# Changing a nanobody against a guanylyltransferase

The target is 3-phospho-D-glycerate guanylyltransferase from an unclassified Mesorhizobium.

Target sequence: MTRAARLPVSGAWALVPVKPFGLAKSRLGALLSAAERNVLAQAMLKDVMEALWQAHGLNGVLVVTSDPEAQSIARSFGAKVLNDPLDTGTNTAVELGLRYLAKAGASRALVVPGDIPFIVADEIEAALFAMDWNPVVLAPARRDGGTNLLGLRGPDVITPAFGPDSFARHLAAAKLLGLEPAILQLSGASNDIDVPGDLMTGKLAGGPARRTRALLARITDLKMRASTQNTLELSRL

Starting nanobody, numbered sequentially: QVQLVESGGGLVQAGGSLRLSCAASGSTSNILSMGWYRQAPGKQRELVAAISRSGYIYYADSVKGRFTLSRDNAKNTVYLQMNSLKPEDTAVYYCNVRGSLEYWGQGTQVTVSS

Co-folded model of the target and the binder:
Amino acid sequence: MTRAARLPVSGAWALVPVKPFGLAKSRLGALLSAAERNVLAQAMLKDVMEALWQAHGLNGVLVVTSDPEAQSIARSFGAKVLNDPLDTGTNTAVELGLRYLAKAGASRALVVPGDIPFIVADEIEAALFAMDWNPVVLAPARRDGGTNLLGLRGPDVITPAFGPDSFARHLAAAKLLGLEPAILQLSGASNDIDVPGDLMTGKLAGGPARRTRALLARITDLKMRASTQNTLELSRL
Amino acid sequence: QVQLVESGGGLVQAGGSLRLSCAASGSTSNILSMGWYRQAPGKQRELVAAISRSGYIYYADSVKGRFTLSRDNAKNTVYLQMNSLKPEDTAVYYCNVRGSLEYWGQGTQVTVSS
């Protein structure tokens, strides 16, 4: 005889901190104009939001940002928006969102940066699944020792410390509390667009991140045409 | 309403093997995970192994390398292959299914004699 228990399988919220699009991806400034970086950041957020809405097991998505365009994008996907009036960085936005979720009674928070466009719904679901058995779940970034997902059972169980080398900081914080984090190796979520070589990702056909891929392909194509034209103009002198 | 049918428990000597089966039926479209927990006398129920909807599998450290969880999606059935059994694996094993609700099987006894 099967016995059912009324327990929420998911009381989880995704938390997406978003910096102003004008400040996004500054390390690409040598290759991309400010306008191009802005449009790329918008495309990346849209692709992250789509993956979140395709995933099963979320009660909602909270986007924390001061950027009106990011707020508009978030609302178009049905997300809750929390304004970040001080806009002092990613960690303060995450802390603000975690406090909000704790007061609202969320049992789990999954922090998902708005600039990991290759994340897929299955990876989000894997992180939510791991949080059933692990108060802390981590997914490393491919570069800089960073963290591309942070899952917390109890939104206040550790203090977020995103940034370069943050994977080690999150791991150490959990271990100081006697917790062994679940570590997930996620191929989609680990792919960042951060350095010039990453711009060629848009030439891969199909797959996730359709808006980001299409934009990267267009930007790359336009820059190759401009470079060729400039070479032709110079050779005529 | 999900119904769970468990089978495969029993008595076995240390070093032996058993295979547990759990079939879910009824309203299965919203299942997010399936797996096994166990409870020894006087202890709390603990995770043995579970598989997510997307196919990620988690094992308790005490069984990793000895137990294998697999799933037949067409039948909504999970199998726990238990190899190299030890007396400390003796427990009642419960199928667990999570979706909009959480469901537990009635439990099947596994006894490993030394």
């Amino acid at each position: 005889m099967t016995r059912a228990a009324r327990l929420p399988v998911s009381g989880a919220w995704a938390l997406v901190p978003v910096k102003p699009f004008g400040l996004a991806k500054s390390r690409l400034g040598a290759l991309l104009s400010a306008a191009e970086r802005n449009v790329l950041a918008q495309a990346m957020l849209k692709d992250v939001m789509e993956a979140l809405w395709q995933a099963h097991g979320l009660n909602g998505v909270l986007v924390v940002t001061s950027d009106p365009e990011a707020q508009s994008i978030a609302r178009s996907f049905g997300a809750k928006v929390l304004n970040d009036p001080l806009d002092t960085g990613t960690n303060t936005a995450v802390e603000l969102g975690l406090r909000y979720l704790a007061k609202a009674g969320a049992s789990r928070a999954l922090v998902v940066p708005g600039d990991i466009p290759f994340i897929v719904a299955d990876e989000i679901e894997a992180a939510l699944f791991a949080m059933d058995w692990n108060p802390v779940v981590l997914a490393p970034a491919r570069r800089d020792g960073g963290t591309n997902l942070l899952g917390l059972r109890g939104p206040d169980v550790i203090t977020p410390a995103f940034g370069p080398d943050s994977f080690a900081r999150h791991l150490a914080a959990a271990k100081l509390l006697g917790l062994e984090p679940a570590i997930l190796q996620l191929s989609g979520a680990s792919n960042d667009i951060d350095v010039p070589g990453d711009l060629m990702t848009g030439k891969l056909a199909g797959g996730p991140a359709r808006r980001t891929r299409a934009l990267l392909a267009r930007i790359t194509d336009l820059k190759m045409r401009a470079s060729t034209q400039n070479t032709l103009e110079l050779s005529r002198l | 309403q999900v119904q769970l049918v468990e089978s495969g428990g029993g008595l076995v000597q240390a070093g032996g093997s058993l295979r547990l089966s759990c079939a879910a039926s009824g309203s299965t479209s919203n299942i997010l995970s399936m797996g096994w927990y166990r409870q020894a006398p006087g202890k709390q129920r603990e995770l043995v192994a579970a598989i997510s909807r997307s196919g990620y599998i988690y094992y308790a450290d005490s069984v990793k390398g000895r137990f294998t969880l697999s799933r037949d999606n067409a039948k909504n059935t999970v199998y726990l292959q238990m190899n190299s059994l030890k007396p400390e694996d003796t427990a009642v094993y419960y199928c667990n299914v999570r979706g909009s609700l959480e469901y537990w099987g009635q439990g099947t006894q596994v006894t490993v004699s030394s």

All structures and binding effects here are computed rather than measured.

## Design 1: I51L/R53G

The starting nanobody has no reliable pose, so the contacts of its CDR2 residues Ile51 and Arg53 are unknown. Might I51L/R53G be expected to bind more poorly?

Result: Yes, poorer binding is expected. No pose emerges to explain why.

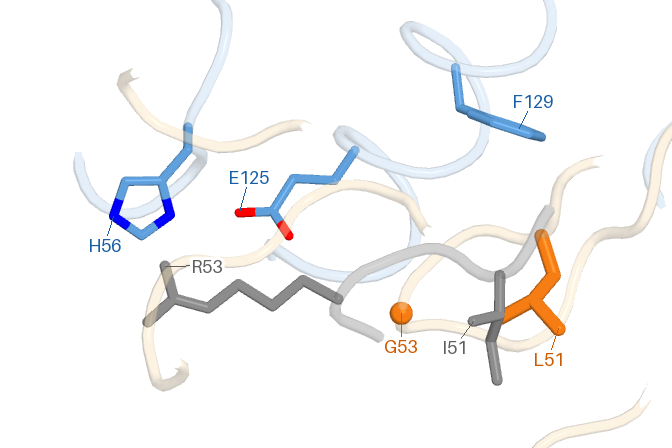
I51L/R53G, with old side chains gray, new ones orange, and target His56, Glu125 and Phe129 blue. Throughout, dashed lines are the polar contacts of just the one model drawn; the text goes by what most predictions agree on, which may be fewer bonds.

## Design 2: S100Y/E102I

The binder's Ser100 and Glu102, in CDR3, also lack known partners. Any binding penalty from the more hydrophobic S100Y/E102I?

Result: Yes, a predicted penalty, with the binder's placement still uncertain.

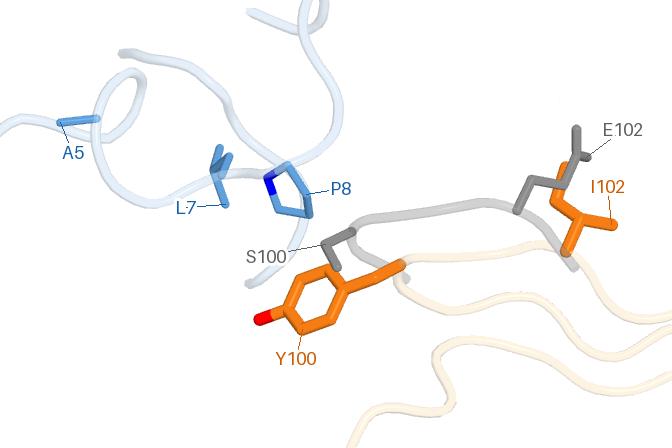
S100Y/E102I with target Ala5, Leu7 and Pro8.

## Design 3: S52Y/G99A

Would S52Y/G99A, enlarging unplaced residues in CDR2 and CDR3, strengthen the binder's grip?

Result: No, the modelled grip weakens, and there are no trustworthy contacts to interpret.

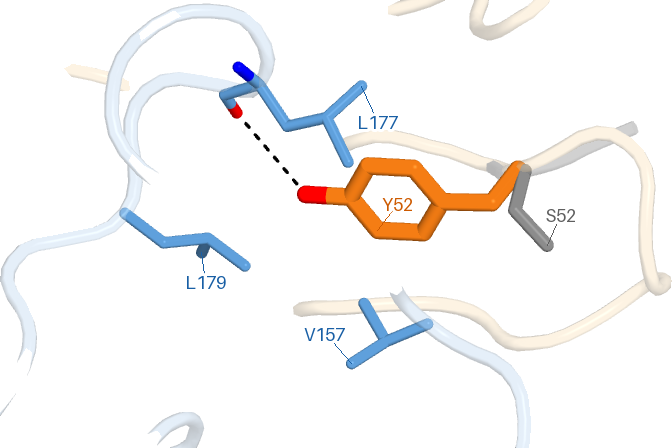
S52Y, with the old binder overlaid on the new pose, and target Val157, Leu177 and Leu179.

## Design 4: S54W/Y58L

In CDR2, Ser54 and Tyr58 have no established contacts. Might S54W/Y58L bind more poorly?

Result: Yes, poorer binding is predicted, again without a dependable pose.

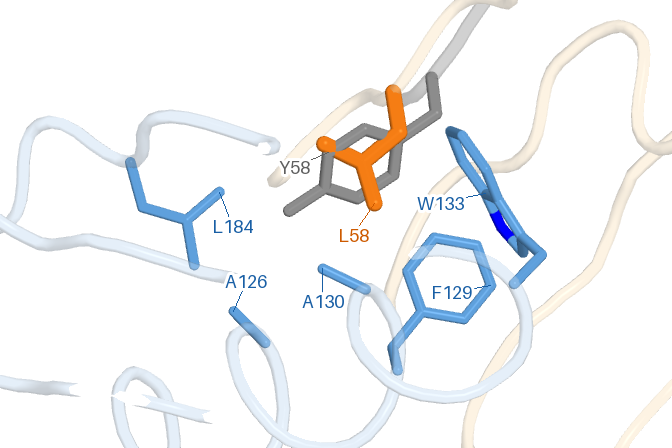
Y58L with target Ala126, Phe129 and Trp133.

## Design 5: Y58K

Any penalty from Y58K, which trades that same tyrosine for a flexible, positively charged side chain?

Result: None; it brings a large predicted bonus and becomes the working design. A credible pose appears, with binder Lys58 lying against the target's helical residues Phe129 and Trp133. Lysine's hydrocarbon stem may fit along these rings while its charged tip stays in water.

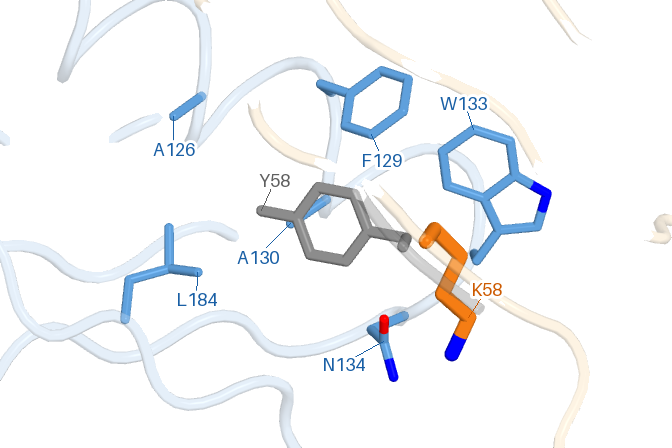
Y58K with target Phe129, Trp133 and Asn134.

## Design 6: S54F/R98K

Binder Ser54 touches target Asp122 and hydrogen-bonds to its backbone, while Arg98, in CDR3, forms a salt bridge with target Asp132. Would S54F/R98K tighten the grip?

Result: No, the predicted grip loosens. Phe54 meets target Asp122 and Glu125 without the hydrogen bond, and Lys98 keeps the bridge. Binder Arg53 gains a bridge to target Glu125, but binder Leu101 leaves target Arg6. An aromatic ring may suit this acidic patch poorly, though neither change is tested alone.

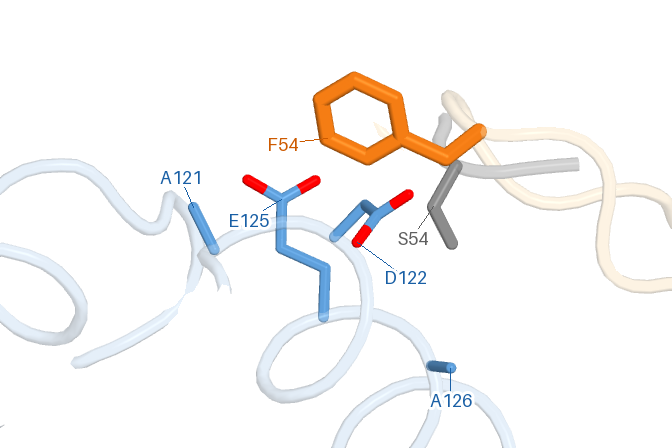
S54F with target Asp122, Glu125 and Ala126.

## Design 7: L101R

Leu101, in CDR3, rests against target Arg6. Might L101R bind more poorly?

Result: No; predicted binding is similar, and the working design stays. Arg101 only grazes Arg6, and binder Leu4 and Tyr103 lose their respective contacts with target Thr2 and Ala4. These contacts near the target's N-terminus may contribute little.

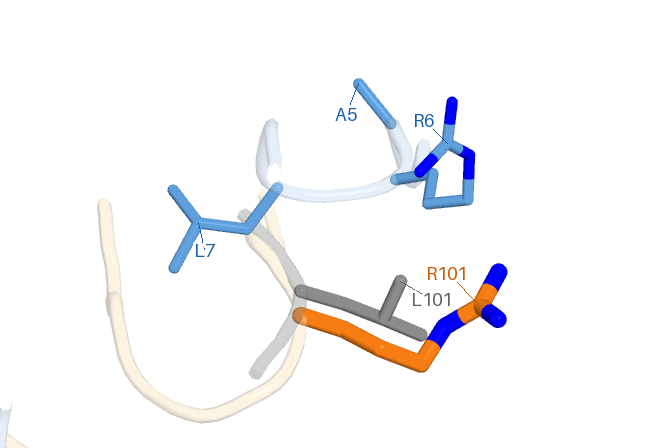
L101R with target Ala5, Arg6 and Leu7.

## Design 8: S54Y/I57L

In CDR2, Ser54 bonds to the backbone of target Asp122, and Ile57 brushes target Phe129. Any penalty from S54Y/I57L?

Result: Yes, a large predicted penalty, and the pose becomes unreliable. Aromatic bulk at binder position 54 is again suspect, but I57L may share the blame.

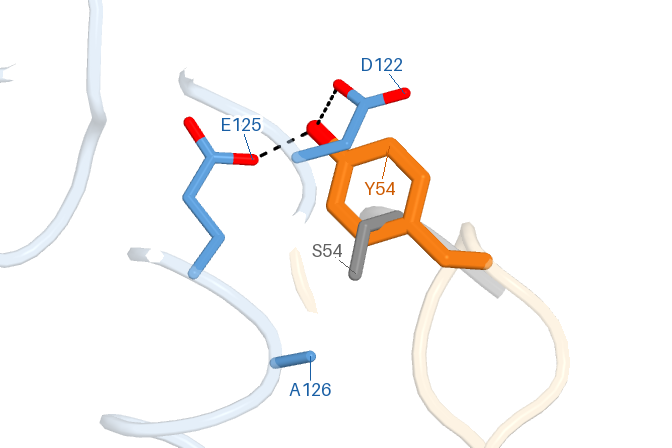
S54Y with target Asp122, Glu125 and Ala126.

## Design 9: I51L/S52F

Binder Ile51 scarcely reaches target Phe129, while binder Ser52 sits against it. Would I51L/S52F strengthen the grip?

Result: No, computed binding is far weaker, with no convincing pose. Position 52 may lack room for a ring, although both changes have appeared only in pairs with another.

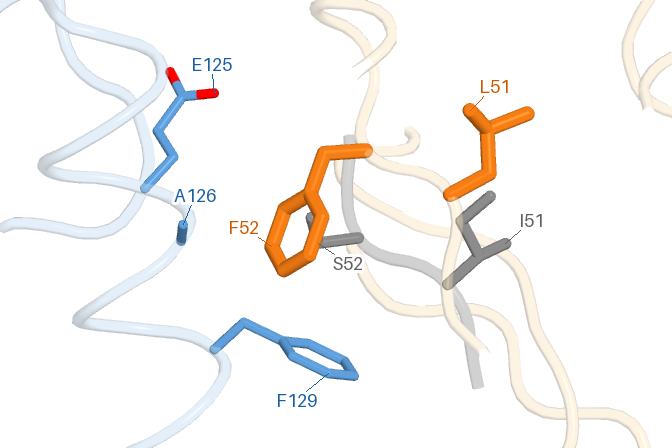
I51L/S52F with target Glu125, Ala126 and Phe129.

## Design 10: A50D/S54T

Ala50, in CDR2, nestles against target Phe129 and Trp133, and binder Ser54 bonds to target Asp122. Might A50D/S54T bind more poorly?

Result: Yes, poorer binding is expected. Asp50 still touches both rings, where shielding a charge from water is probably costly. Thr54 meets target Asp122 and Glu125 but lacks the hydrogen bond. Either change could outweigh the bridge gained between binder Arg53 and target Glu125.

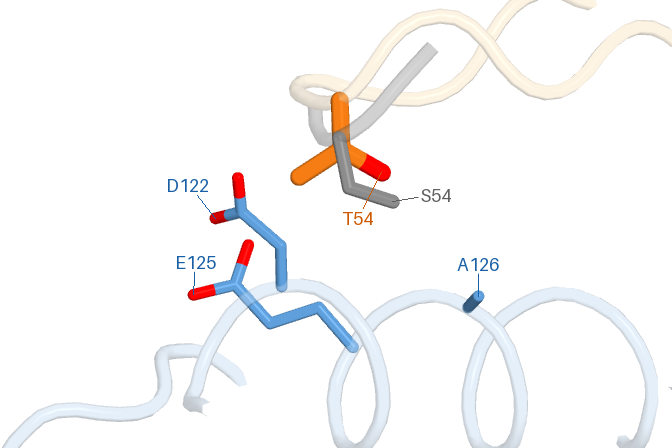
S54T with target Asp122, Glu125 and Ala126.

## Design 11: S54I/R98K

Binder Ser54 and Arg98 still hold target Asp122 and Asp132, respectively. Any penalty from S54I/R98K?

Result: None; it's a predicted bonus, and both changes join the working design. Ile54 lies across target Asp122, Glu125 and Ala126, while Lys98 only skims target Asp132 and Trp133. Binder Tyr37 reaches target Trp133, and binder Arg53 bridges to target Glu125. Only position 54 differs from design 6, so isoleucine is favored over phenylalanine here, perhaps because it fits the helix more snugly.

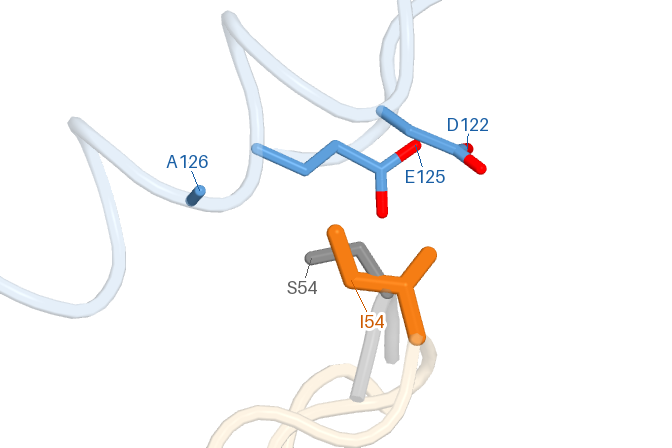
S54I with target Asp122, Glu125 and Ala126.

## Design 12: K98L/E102M

Binder Lys98 lightly touches target Asp132 and Trp133. Binder Glu102 leans on target Leu7 and shares a backbone hydrogen bond with target Ala5. Would K98L/E102M firm up the grip?

Result: No, predicted binding falls sharply, leaving no clear pose. Removing both charges may disturb CDR3's shape or its attraction to the target.

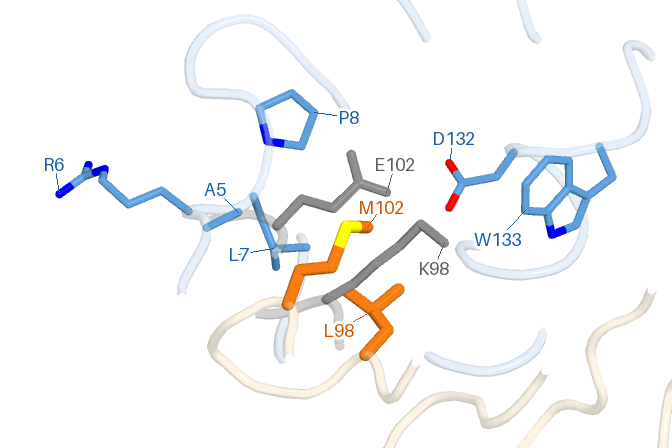
K98L/E102M with target Ala5, Leu7, Asp132 and Trp133.

## Design 13: I51W/K58F

Binder Ile51 grazes target Phe129, and binder Lys58 lies against that ring and target Trp133. Might I51W/K58F bind more poorly?

Result: Yes, far poorer binding is expected, and the pose is uncertain. This fits a preference for lysine at position 58, though the bulky Trp51 could also distort CDR2.

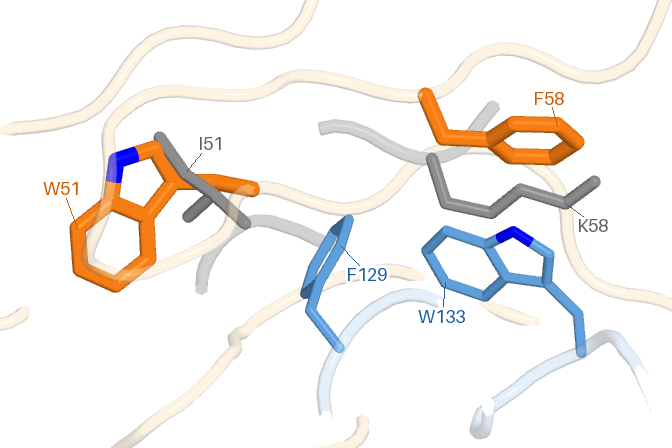
I51W/K58F with target Phe129 and Trp133.

## Design 14: S100R

Ser100, in CDR3, makes no consistent target contact. Any penalty from S100R?

Result: Yes, a large predicted penalty, and the binder cannot be reliably placed. The contacts do not explain this.

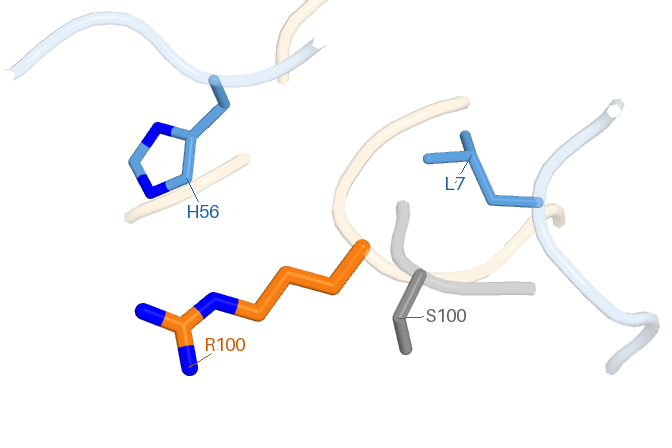
S100R with target Leu7 and His56.

## Design 15: I57T/S100R

Binder Ile57 just reaches target Phe129, while binder Ser100 has no lasting partner. Would I57T/S100R strengthen the grip?

Result: Yes, modelled binding strengthens, and this becomes the working design. Arg100 lies against target Asn59 and makes a backbone hydrogen bond to it. In CDR1, Ser29 and Ile31 gain backbone hydrogen bonds to target His56, and Asn30 bonds to the backbone of target Gly57. These gains may outweigh binder Arg53's lost bond to target His56 and binder Ile54's lost contacts with target Glu125 and Ala126.

Only I57T separates this from design 14, so it makes the difference when Arg100 is present. How is unclear, since Thr57 still only grazes Phe129.

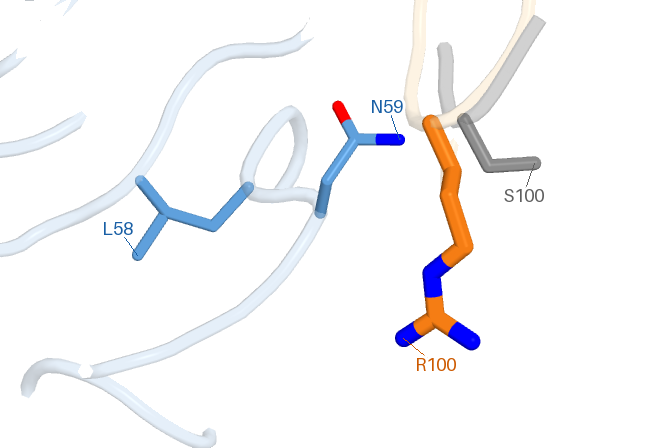
S100R, with the old binder overlaid on the new pose, and target Leu58 and Asn59.

## Design 16: I54N/G99H

Binder Ile54 rests on target Asp122, and binder Gly99 brushes target Gly57. Might I54N/G99H bind more poorly?

Result: Yes, poorer binding is expected. Asn54 hydrogen-bonds to target Glu125, but His99 finds no steady partner. Although binder Lys98 and Glu102 gain packing against target Asp132 and Val9, respectively, CDR1 loses its hydrogen bonds to target His56 and Gly57. That loss may explain the decline, and either change could cause it.

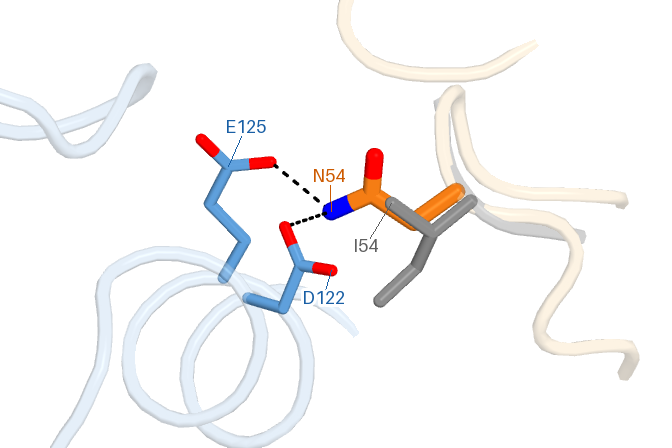
I54N with target Asp122 and Glu125.

## What this target wants from a binder

The best overall is design 15, carrying S54I/I57T/Y58K/R98K/S100R. It is predicted to bind far better than the start, with moderate confidence in its interface.

Final sequence: QVQLVESGGGLVQAGGSLRLSCAASGSTSNILSMGWYRQAPGKQRELVAAISRIGYTKYADSVKGRFTLSRDNAKNTVYLQMNSLKPEDTAVYYCNVKGRLEYWGQGTQVTVSS

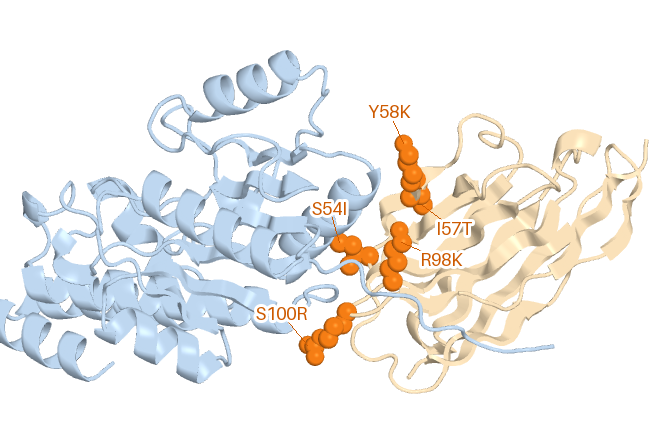
The final complex, with target pale blue, binder pale orange, and side chains that differ from the start as orange spheres.

The predictions favor covering target Phe129 and Trp133 with small residues at binder positions 33, 50 and 52, alongside Leu47, Tyr56 and Lys58, the clearest single gain. Along the target's acidic helix, they favor aliphatic Ile54 and positive charges: binder Arg53 pairs with target Asp122 and Glu125, and binder Lys98 bridges to target Asp132 in the final model.

At the target's His56 to Asn59 loop, they favor hydrogen bonds from CDR1, packing from binder Leu32, and binder Arg100 provided Thr57 accompanies it. The binder's hydrophobic Leu101 and Trp104 cover target Val9 and Leu7.

They disfavor aromatics at binder positions 51, 52, 54 and 58, an acid at 50, and hydrophobic replacements at 98 and 102. Most of these cautions rest on paired changes, so blame for any one remains tentative.